Interviewer: The target is a bacterial type II toxin of the RelE/ParE family: MYKITFSKNADKVLRRMPRNLALKIAKKIKELANDPHGMRNVKRLTNHPGYRFRVGDWRIVYTVNDNEFFVHVINVKTRGEVYK

The starting binder is a nanobody, numbered sequentially along its chain: EVQLVESGGGLVQAGGFLRLSCELRGSISGRPAMAWFRQAPGKEREFVAGMWYDETYAEFVKGRFTISRDNAKSTVYLQMSSLKPEDTAIYFCARMDYLSDLSRPEEYTYWGRGTQVTVSS

Modelled complex:
Amino acid sequence: MYKITFSKNADKVLRRMPRNLALKIAKKIKELANDPHGMRNVKRLTNHPGYRFRVGDWRIVYTVNDNEFFVHVINVKTRGEVYK
Amino acid sequence: EVQLVESGGGLVQAGGFLRLSCELRGSISGRPAMAWFRQAPGKEREFVAGMWYDETYAEFVKGRFTISRDNAKSTVYLQMSSLKPEDTAIYFCARMDYLSDLSRPEEYTYWGRGTQVTVSS
Repeated sequence: MYKITFSKNADKVLRRMPRNLALKIAKKIKELANDPHGMRNVKRLTNHPGYRFRVGDWRIVYTVNDNEFFVHVINVKTRGEVYK
Repeated sequence: EVQLVESGGGLVQAGGFLRLSCELRGSISGRPAMAWFRQAPGKEREFVAGMWYDETYAEFVKGRFTISRDNAKSTVYLQMSSLKPEDTAIYFCARMDYLSDLSRPEEYTYWGRGTQVTVSS
């Protein structure tokens, strides 16, 4: 199982969302950590060394370090949010 | 500084109930994974139950214990029912800095001093 870390922003967003949604996302993050390269509904980010997967209207942006076996969750945001 | 303070242990008859509490004191940020472990005399510390956003239980629990969290009180609970003499142990609360395998004690950074649970026949 890969170790999972969260950016400050991603952690804040997860803590504030409704419990049932947070549970769905947490389950998917655990699945990701068990097999980061076996996930479906994942897209590689353009001009970024990371990936994203979807849960409903939400996007989870993350990176994978296969040398040190960790996943870093960068952002958790809704569809349609456009940020630099 | 982070402190974990367990309470609620005691002496109970087999088949009885106990509710253990673990108060998290100090700077609390994020939603850390929290767990209960237990250690009987002469045995290794073993995983009982853990919680992040979801719950994980050791197989020997078999629905007898329930872990829960009250964020307003910064407290994690272990509701124990159908207690057996083999449940006799010191019960420890633990917290990890990173999400990892909840069942592995070496992944936890902070530990309480423990609370004694004794189940008589």

Where do they meet?

Designer: The site spans the target's N-terminal strand, K3 to F6, and a helical surface including D11, L14, R15, A22, A26 and K30. The nanobody's CDR1 lies by D11 and R15, CDR2 covers the helical surface, and CDR3 runs along the strand. All structures and binding outcomes here are computed, not measured. Each design is compared with the parent sequence, the best so far.

Interviewer: Is D101→L in CDR3 positive, negative or null for affinity?

Designer: Negative, the prediction says. Aspartate only grazes target M1, yet with leucine the binder has no reliable placement. So faint a contact doesn't explain the loss.

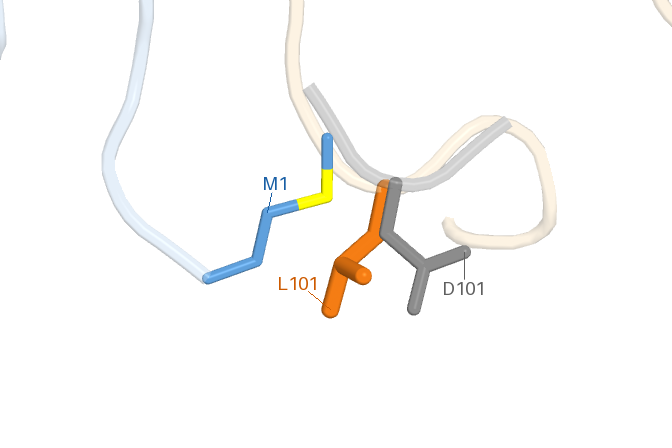
D101→L near target M1, with the old side chain gray, the new one orange and target residues blue. The close-ups each come from a single predicted structure, whose polar contacts are dashed; a bond that most other predictions lack is treated as absent in the text.

Interviewer: Is Y98→T in CDR3 an upgrade or a downgrade?

Designer: A predicted upgrade, so it enters the parent sequence. Tyrosine rests against target K3 and T5; threonine touches only K3. Binder Y53 also gains a hydrogen bond to target R15's backbone. Perhaps the smaller side chain lets the nanobody settle better.

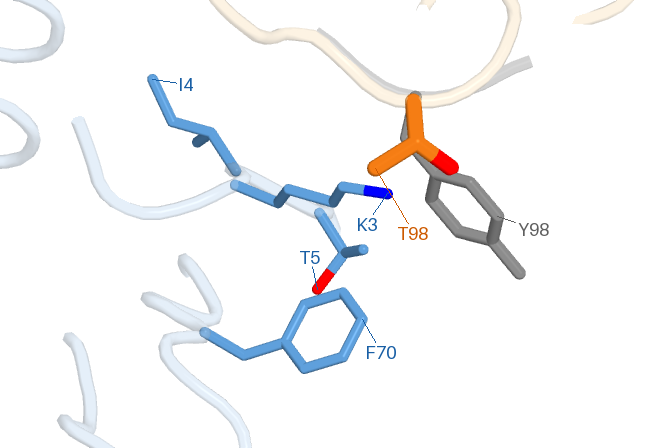
Y98→T with target K3, I4, T5 and F70.

Interviewer: Would G30→D/D54→Q/D101→F, spanning all three CDRs, be a gain or a loss?

Designer: A large predicted loss, with no convincing pose. In the parent, G30's backbone hydrogen-bonds to target D11, and D54 forms a salt bridge with target K30. Putting an acid beside D11 or neutralizing position 54 could hurt, but the mutations can't be separated.

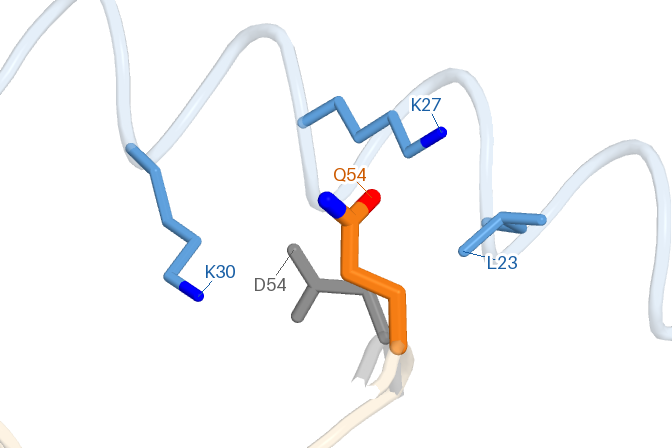
D54→Q, laid onto the parent's pose, with target L23, K27 and K30.

Interviewer: Should L99→I in CDR3 go into affinity maturation?

Designer: It's optional; predicted binding hardly changes, and the parent stays. Both residues touch target I4 and hydrogen-bond to it backbone to backbone, a bond needing no particular side chain. Binder Y53 shifts from target L14 to L23 and loses its bond to R15.

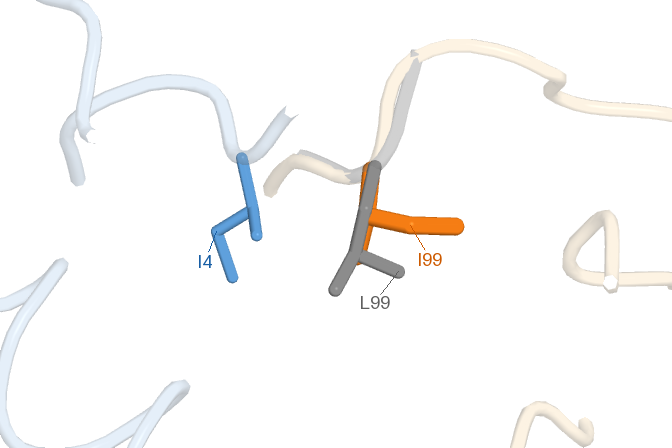
L99→I with target I4.

Interviewer: Does G30→P in CDR1 improve binding?

Designer: No, predicted binding declines, and the pose becomes uncertain. Proline lacks a backbone NH and restricts the loop, which may disturb glycine's bond to target D11 in this parent.

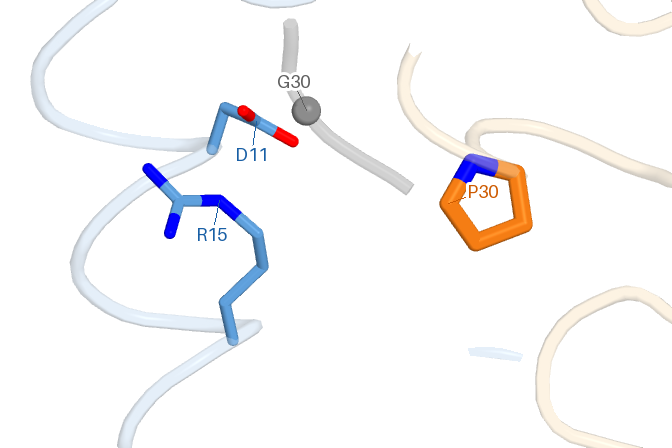
G30→P, laid onto the parent's pose, with target D11 and R15.

Interviewer: Does S100→G in CDR3 lose affinity?

Designer: Yes, a great deal in the prediction, and no dependable pose emerges. Serine merely brushes target M1 and K3, so contacts offer little explanation. Glycine might loosen the loop.

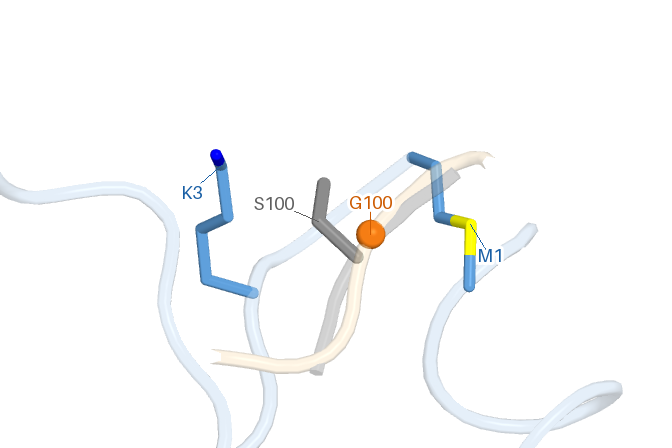
S100→G with target M1 and K3.

Interviewer: How would you rate D54→Y in CDR2?

Designer: Strongly negative, by prediction. Aspartate lies against target K30 and pairs with its charge. Bulky, neutral tyrosine cannot make that salt bridge, which plausibly explains why the binder finds no clear position.

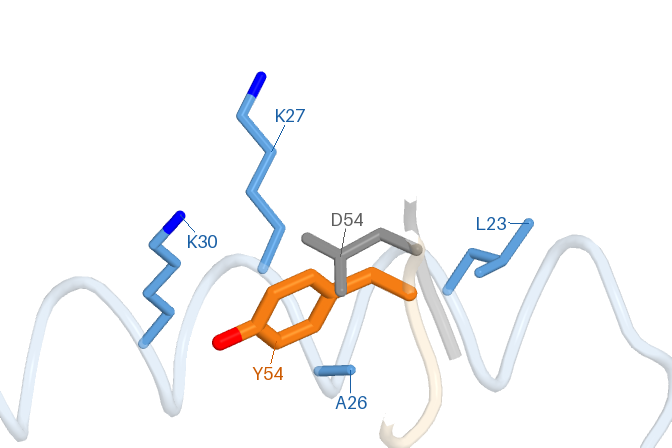
D54→Y with target L23, A26, K27 and K30.

Interviewer: Upgrade or downgrade for G30→P/L99→I/L102→Y?

Designer: A large predicted upgrade, and all three are carried forward. In CDR3, L102 hardly reaches target K30, whereas tyrosine hydrogen-bonds to it. Binder D54 loses its close packing there but keeps the salt bridge, and I99 still holds target I4. P30 rests against target D11 without glycine's bond, while binder S29 and R31's backbone now bond to D11.

Interviewer: Which mutation is responsible?

Designer: Singly, proline was predicted to hurt and isoleucine to be neutral. That hints at tyrosine, but it isn't tested alone, and the mutations may cooperate.

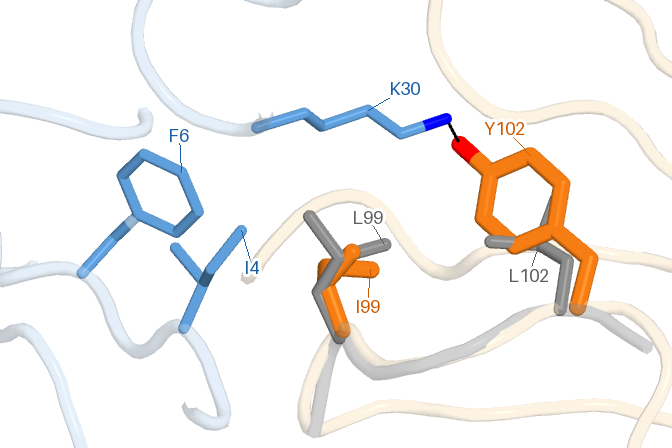
L99→I/L102→Y with target I4, F6 and K30.

Interviewer: Gain or loss for D54→E/I99→V/Y102→R?

Designer: A heavy predicted loss, leaving no trustworthy pose. Both binder partners of target K30 change: glutamate lengthens the acid, and arginine brings a like charge. Valine also offers target I4 less surface. Any of these could contribute.

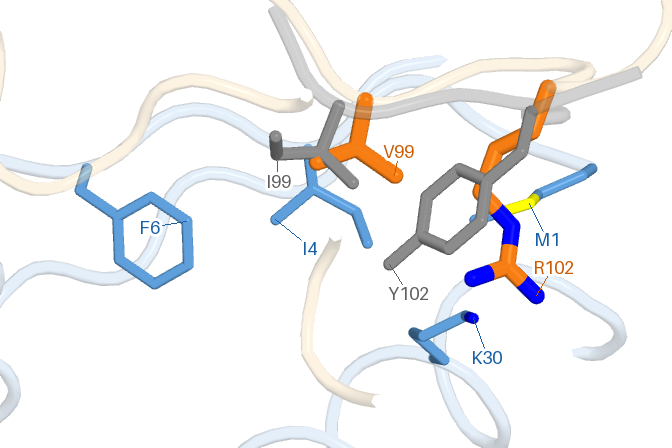
I99→V/Y102→R, laid onto the parent's pose, with target M1, I4, F6 and K30.

Interviewer: Does T98→F belong in the maturation round?

Designer: No; it is expected to undermine binding severely. Threonine fits against target K3, while phenylalanine yields no settled pose. Since threonine also outperformed tyrosine, an aromatic ring seems a poor fit beside this strand.

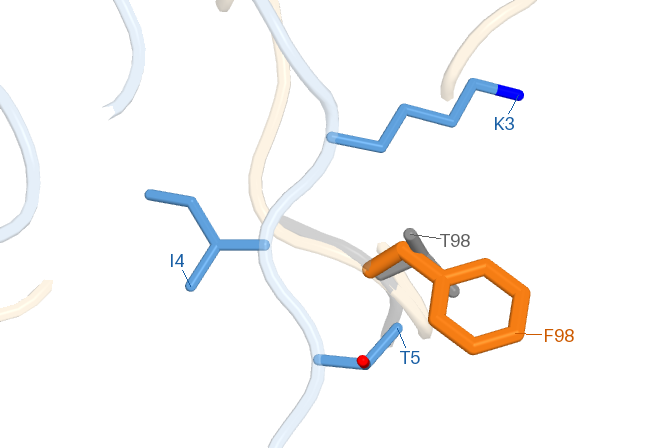
T98→F with target K3, I4 and T5.

Interviewer: Is binding better with I28→Q/P30→W/Y102→D?

Designer: No, the predicted decline is large. Tryptophan reaches target F6 as well as D11, bonding to D11 through its backbone. But binder S29 loses its D11 bond, Q28 gives up isoleucine's faint touch on target R15, and D102 fails to hold target K30 despite its opposite charge. No single mutation can be blamed.

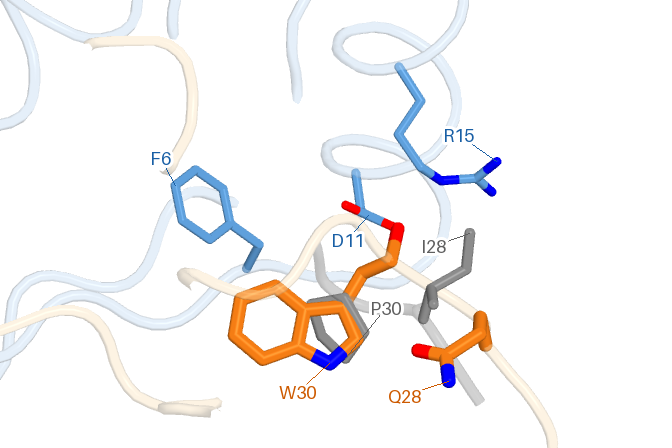
I28→Q/P30→W with target F6, D11 and R15.

Interviewer: Does R31→Y in CDR1 cost affinity?

Designer: No, it gains predicted affinity and joins the parent sequence. Both residues lie against target R15 and bond to D11 through the backbone. Tyrosine probably helps by replacing a repelling positive charge with a ring suited to arginine. Binder I28 gains a backbone bond to R15, although S29's bond to D11 goes and P30 eases away.

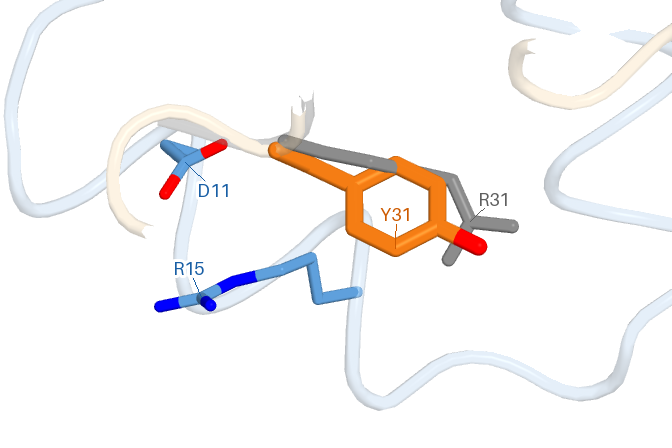
R31→Y with target D11 and R15.

Interviewer: Positive, negative or null for P30→G/T98→Y/I99→L?

Designer: Very negative, as modelled. These starting residues restore G30's bond to target D11 and keep the pairing with I4, and Y98 even hydrogen-bonds to target K3. But binder I28 loses its R15 bond. Added hydrogen bonds don't guarantee a better design, and the cause isn't isolated.

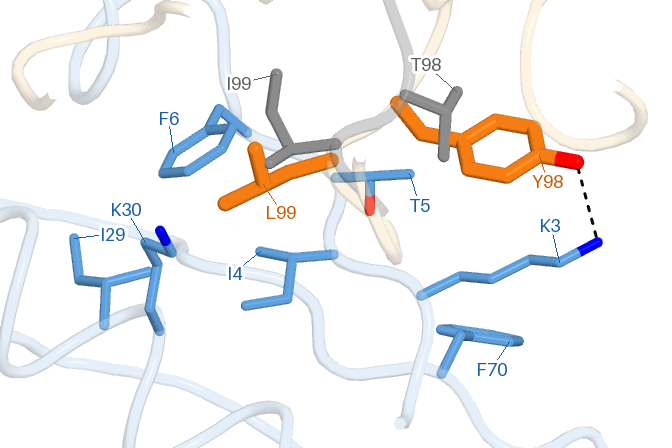
T98→Y/I99→L with target K3, I4, T5, F6, I29, K30 and F70.

Interviewer: Is I28→Y in CDR1 a step up or down?

Designer: A sideways move in the prediction, so isoleucine stays. Either residue bonds to target R15 through its backbone, which probably makes the side chain secondary.

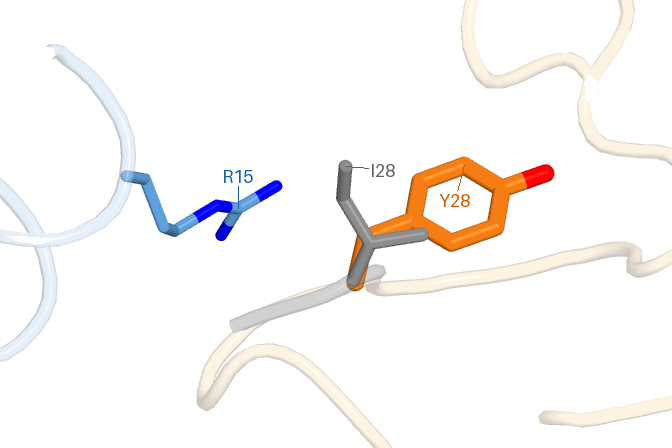
I28→Y with target R15.

Interviewer: Would T98→Y/I99→L/E107→D, all in CDR3, be a gain or a loss?

Designer: A large computed loss. Y98 adds contact with target T5, and L99 keeps hold of I4. However, glutamate's salt bridge to target K3 fades to a faint touch with the shorter aspartate, and binder Y102 loses its bond to target K30. Reach may matter at 107, though the ring at 98 is also suspect.

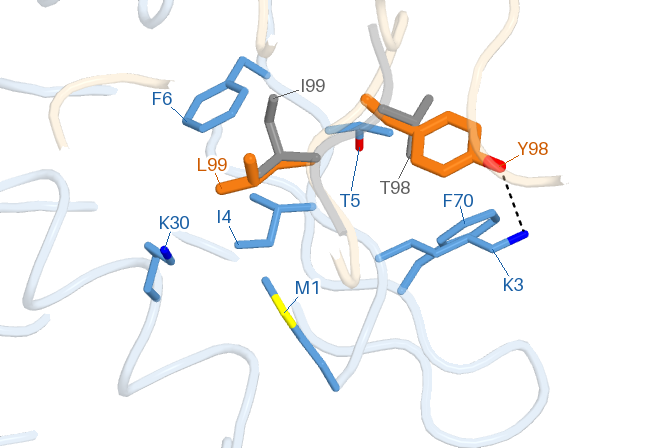
T98→Y/I99→L with target M1, K3, I4, T5, F6, K30 and F70.

Interviewer: Should Y53→R in CDR2 be taken into maturation?

Designer: No; predicted binding falls sharply, with no credible pose. Tyrosine nestles among target L14, R15, A22 and A26 and bonds to R15's backbone. Arginine likely suits neither this largely hydrophobic patch nor the positive charges around it.

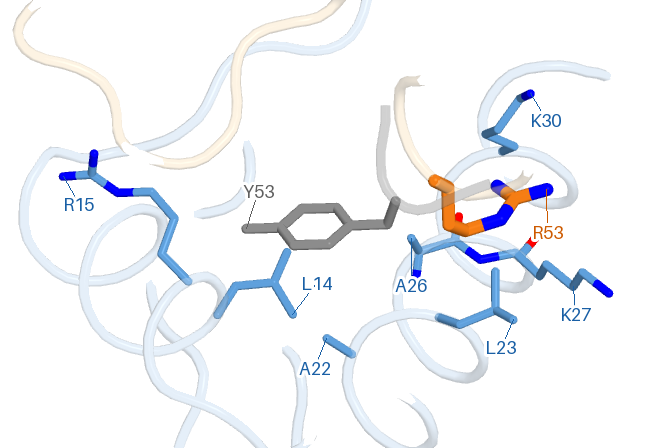
Y53→R, laid onto the parent's pose, with target L14, R15, A22, L23, A26, K27 and K30.

Interviewer: Does Y31→D improve on the parent?

Designer: No, modelled binding is far weaker. Aspartate forms a salt bridge with target R15, but the backbone bond to D11 disappears, and binder I28 and Y53 lose their holds on R15. Since tyrosine beats both arginine and aspartate, a neutral ring seems best between the target's opposite charges.

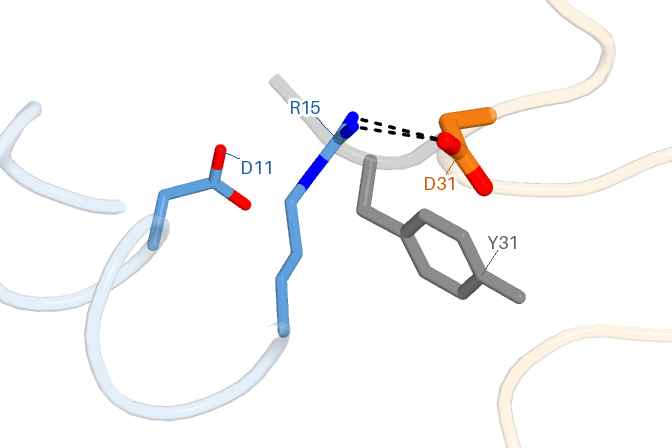
Y31→D with target D11 and R15.

Interviewer: Is affinity lost with P30→A?

Designer: Yes, the predicted drop is large. Proline only skims target D11; alanine skims D11 and R15, while binder Y53 no longer leans on R15. These small changes explain little. Proline may brace CDR1 in this parent, although it hurt in an earlier one.

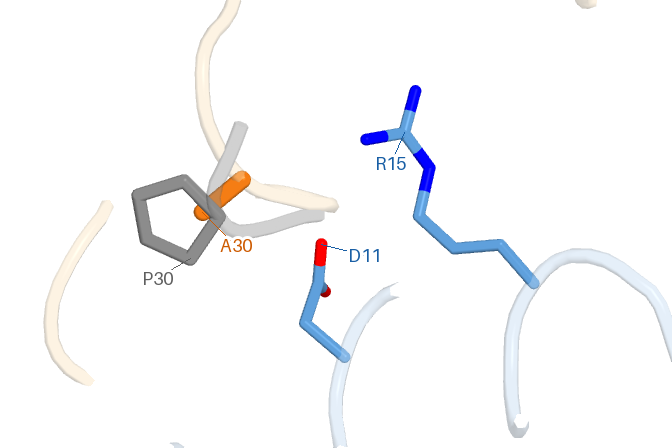
P30→A with target D11 and R15.

Interviewer: How do you rate I28→M?

Designer: Null for affinity, most likely, so the parent stays. Methionine keeps the backbone bond to target R15, as tyrosine does.

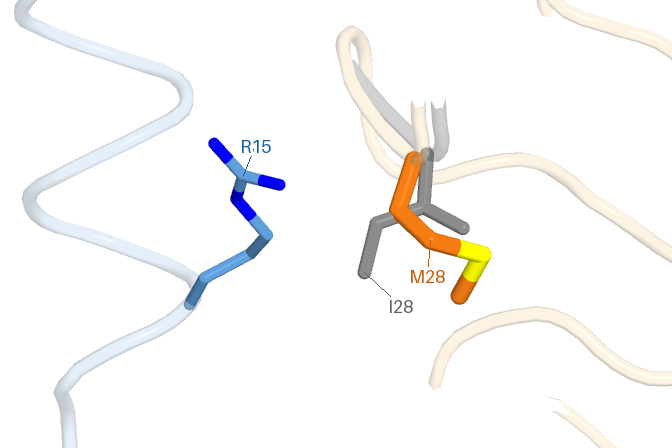
I28→M with target R15.

Interviewer: Which design is best overall?

Designer: The one carrying G30→P/R31→Y/Y98→T/L99→I/L102→Y. It has a confidently modelled interface and is predicted to bind far better than the start: EVQLVESGGGLVQAGGFLRLSCELRGSISPYPAMAWFRQAPGKEREFVAGMWYDETYAEFVKGRFTISRDNAKSTVYLQMSSLKPEDTAIYFCARMDTISDYSRPEEYTYWGRGTQVTVSS

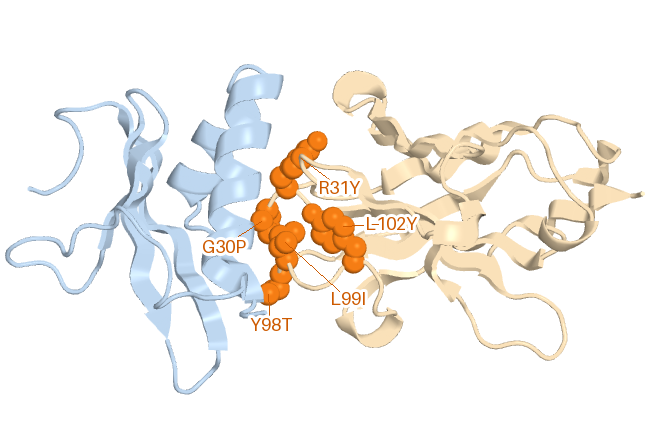
The final complex, with the target pale blue, the binder pale orange and side chains that differ from the start as orange spheres.

Interviewer: What does this target want from a binder?

Designer: On the helical surface, the predictions favor aromatics: binder W52 against target F6, A26 and K30, and Y53 in the patch around L14. Target K30 takes an aspartate at binder position 54 and a hydrogen bond from tyrosine at 102. Along the strand, they favor small threonine at 98, isoleucine or leucine at 99 pairing with target I4, and a glutamate at 107 that reaches target K3. In CDR1, they favor tyrosine at 31 against target R15 and, in the final context, proline at 30. Position 28 works through its backbone and accepts isoleucine, tyrosine or methionine.

They argue against rings at 98, either charge at 31, arginine at 53 and losing the aspartate at 54. Even S100 and D101, which make little contact, are best spared glycine and leucine respectively.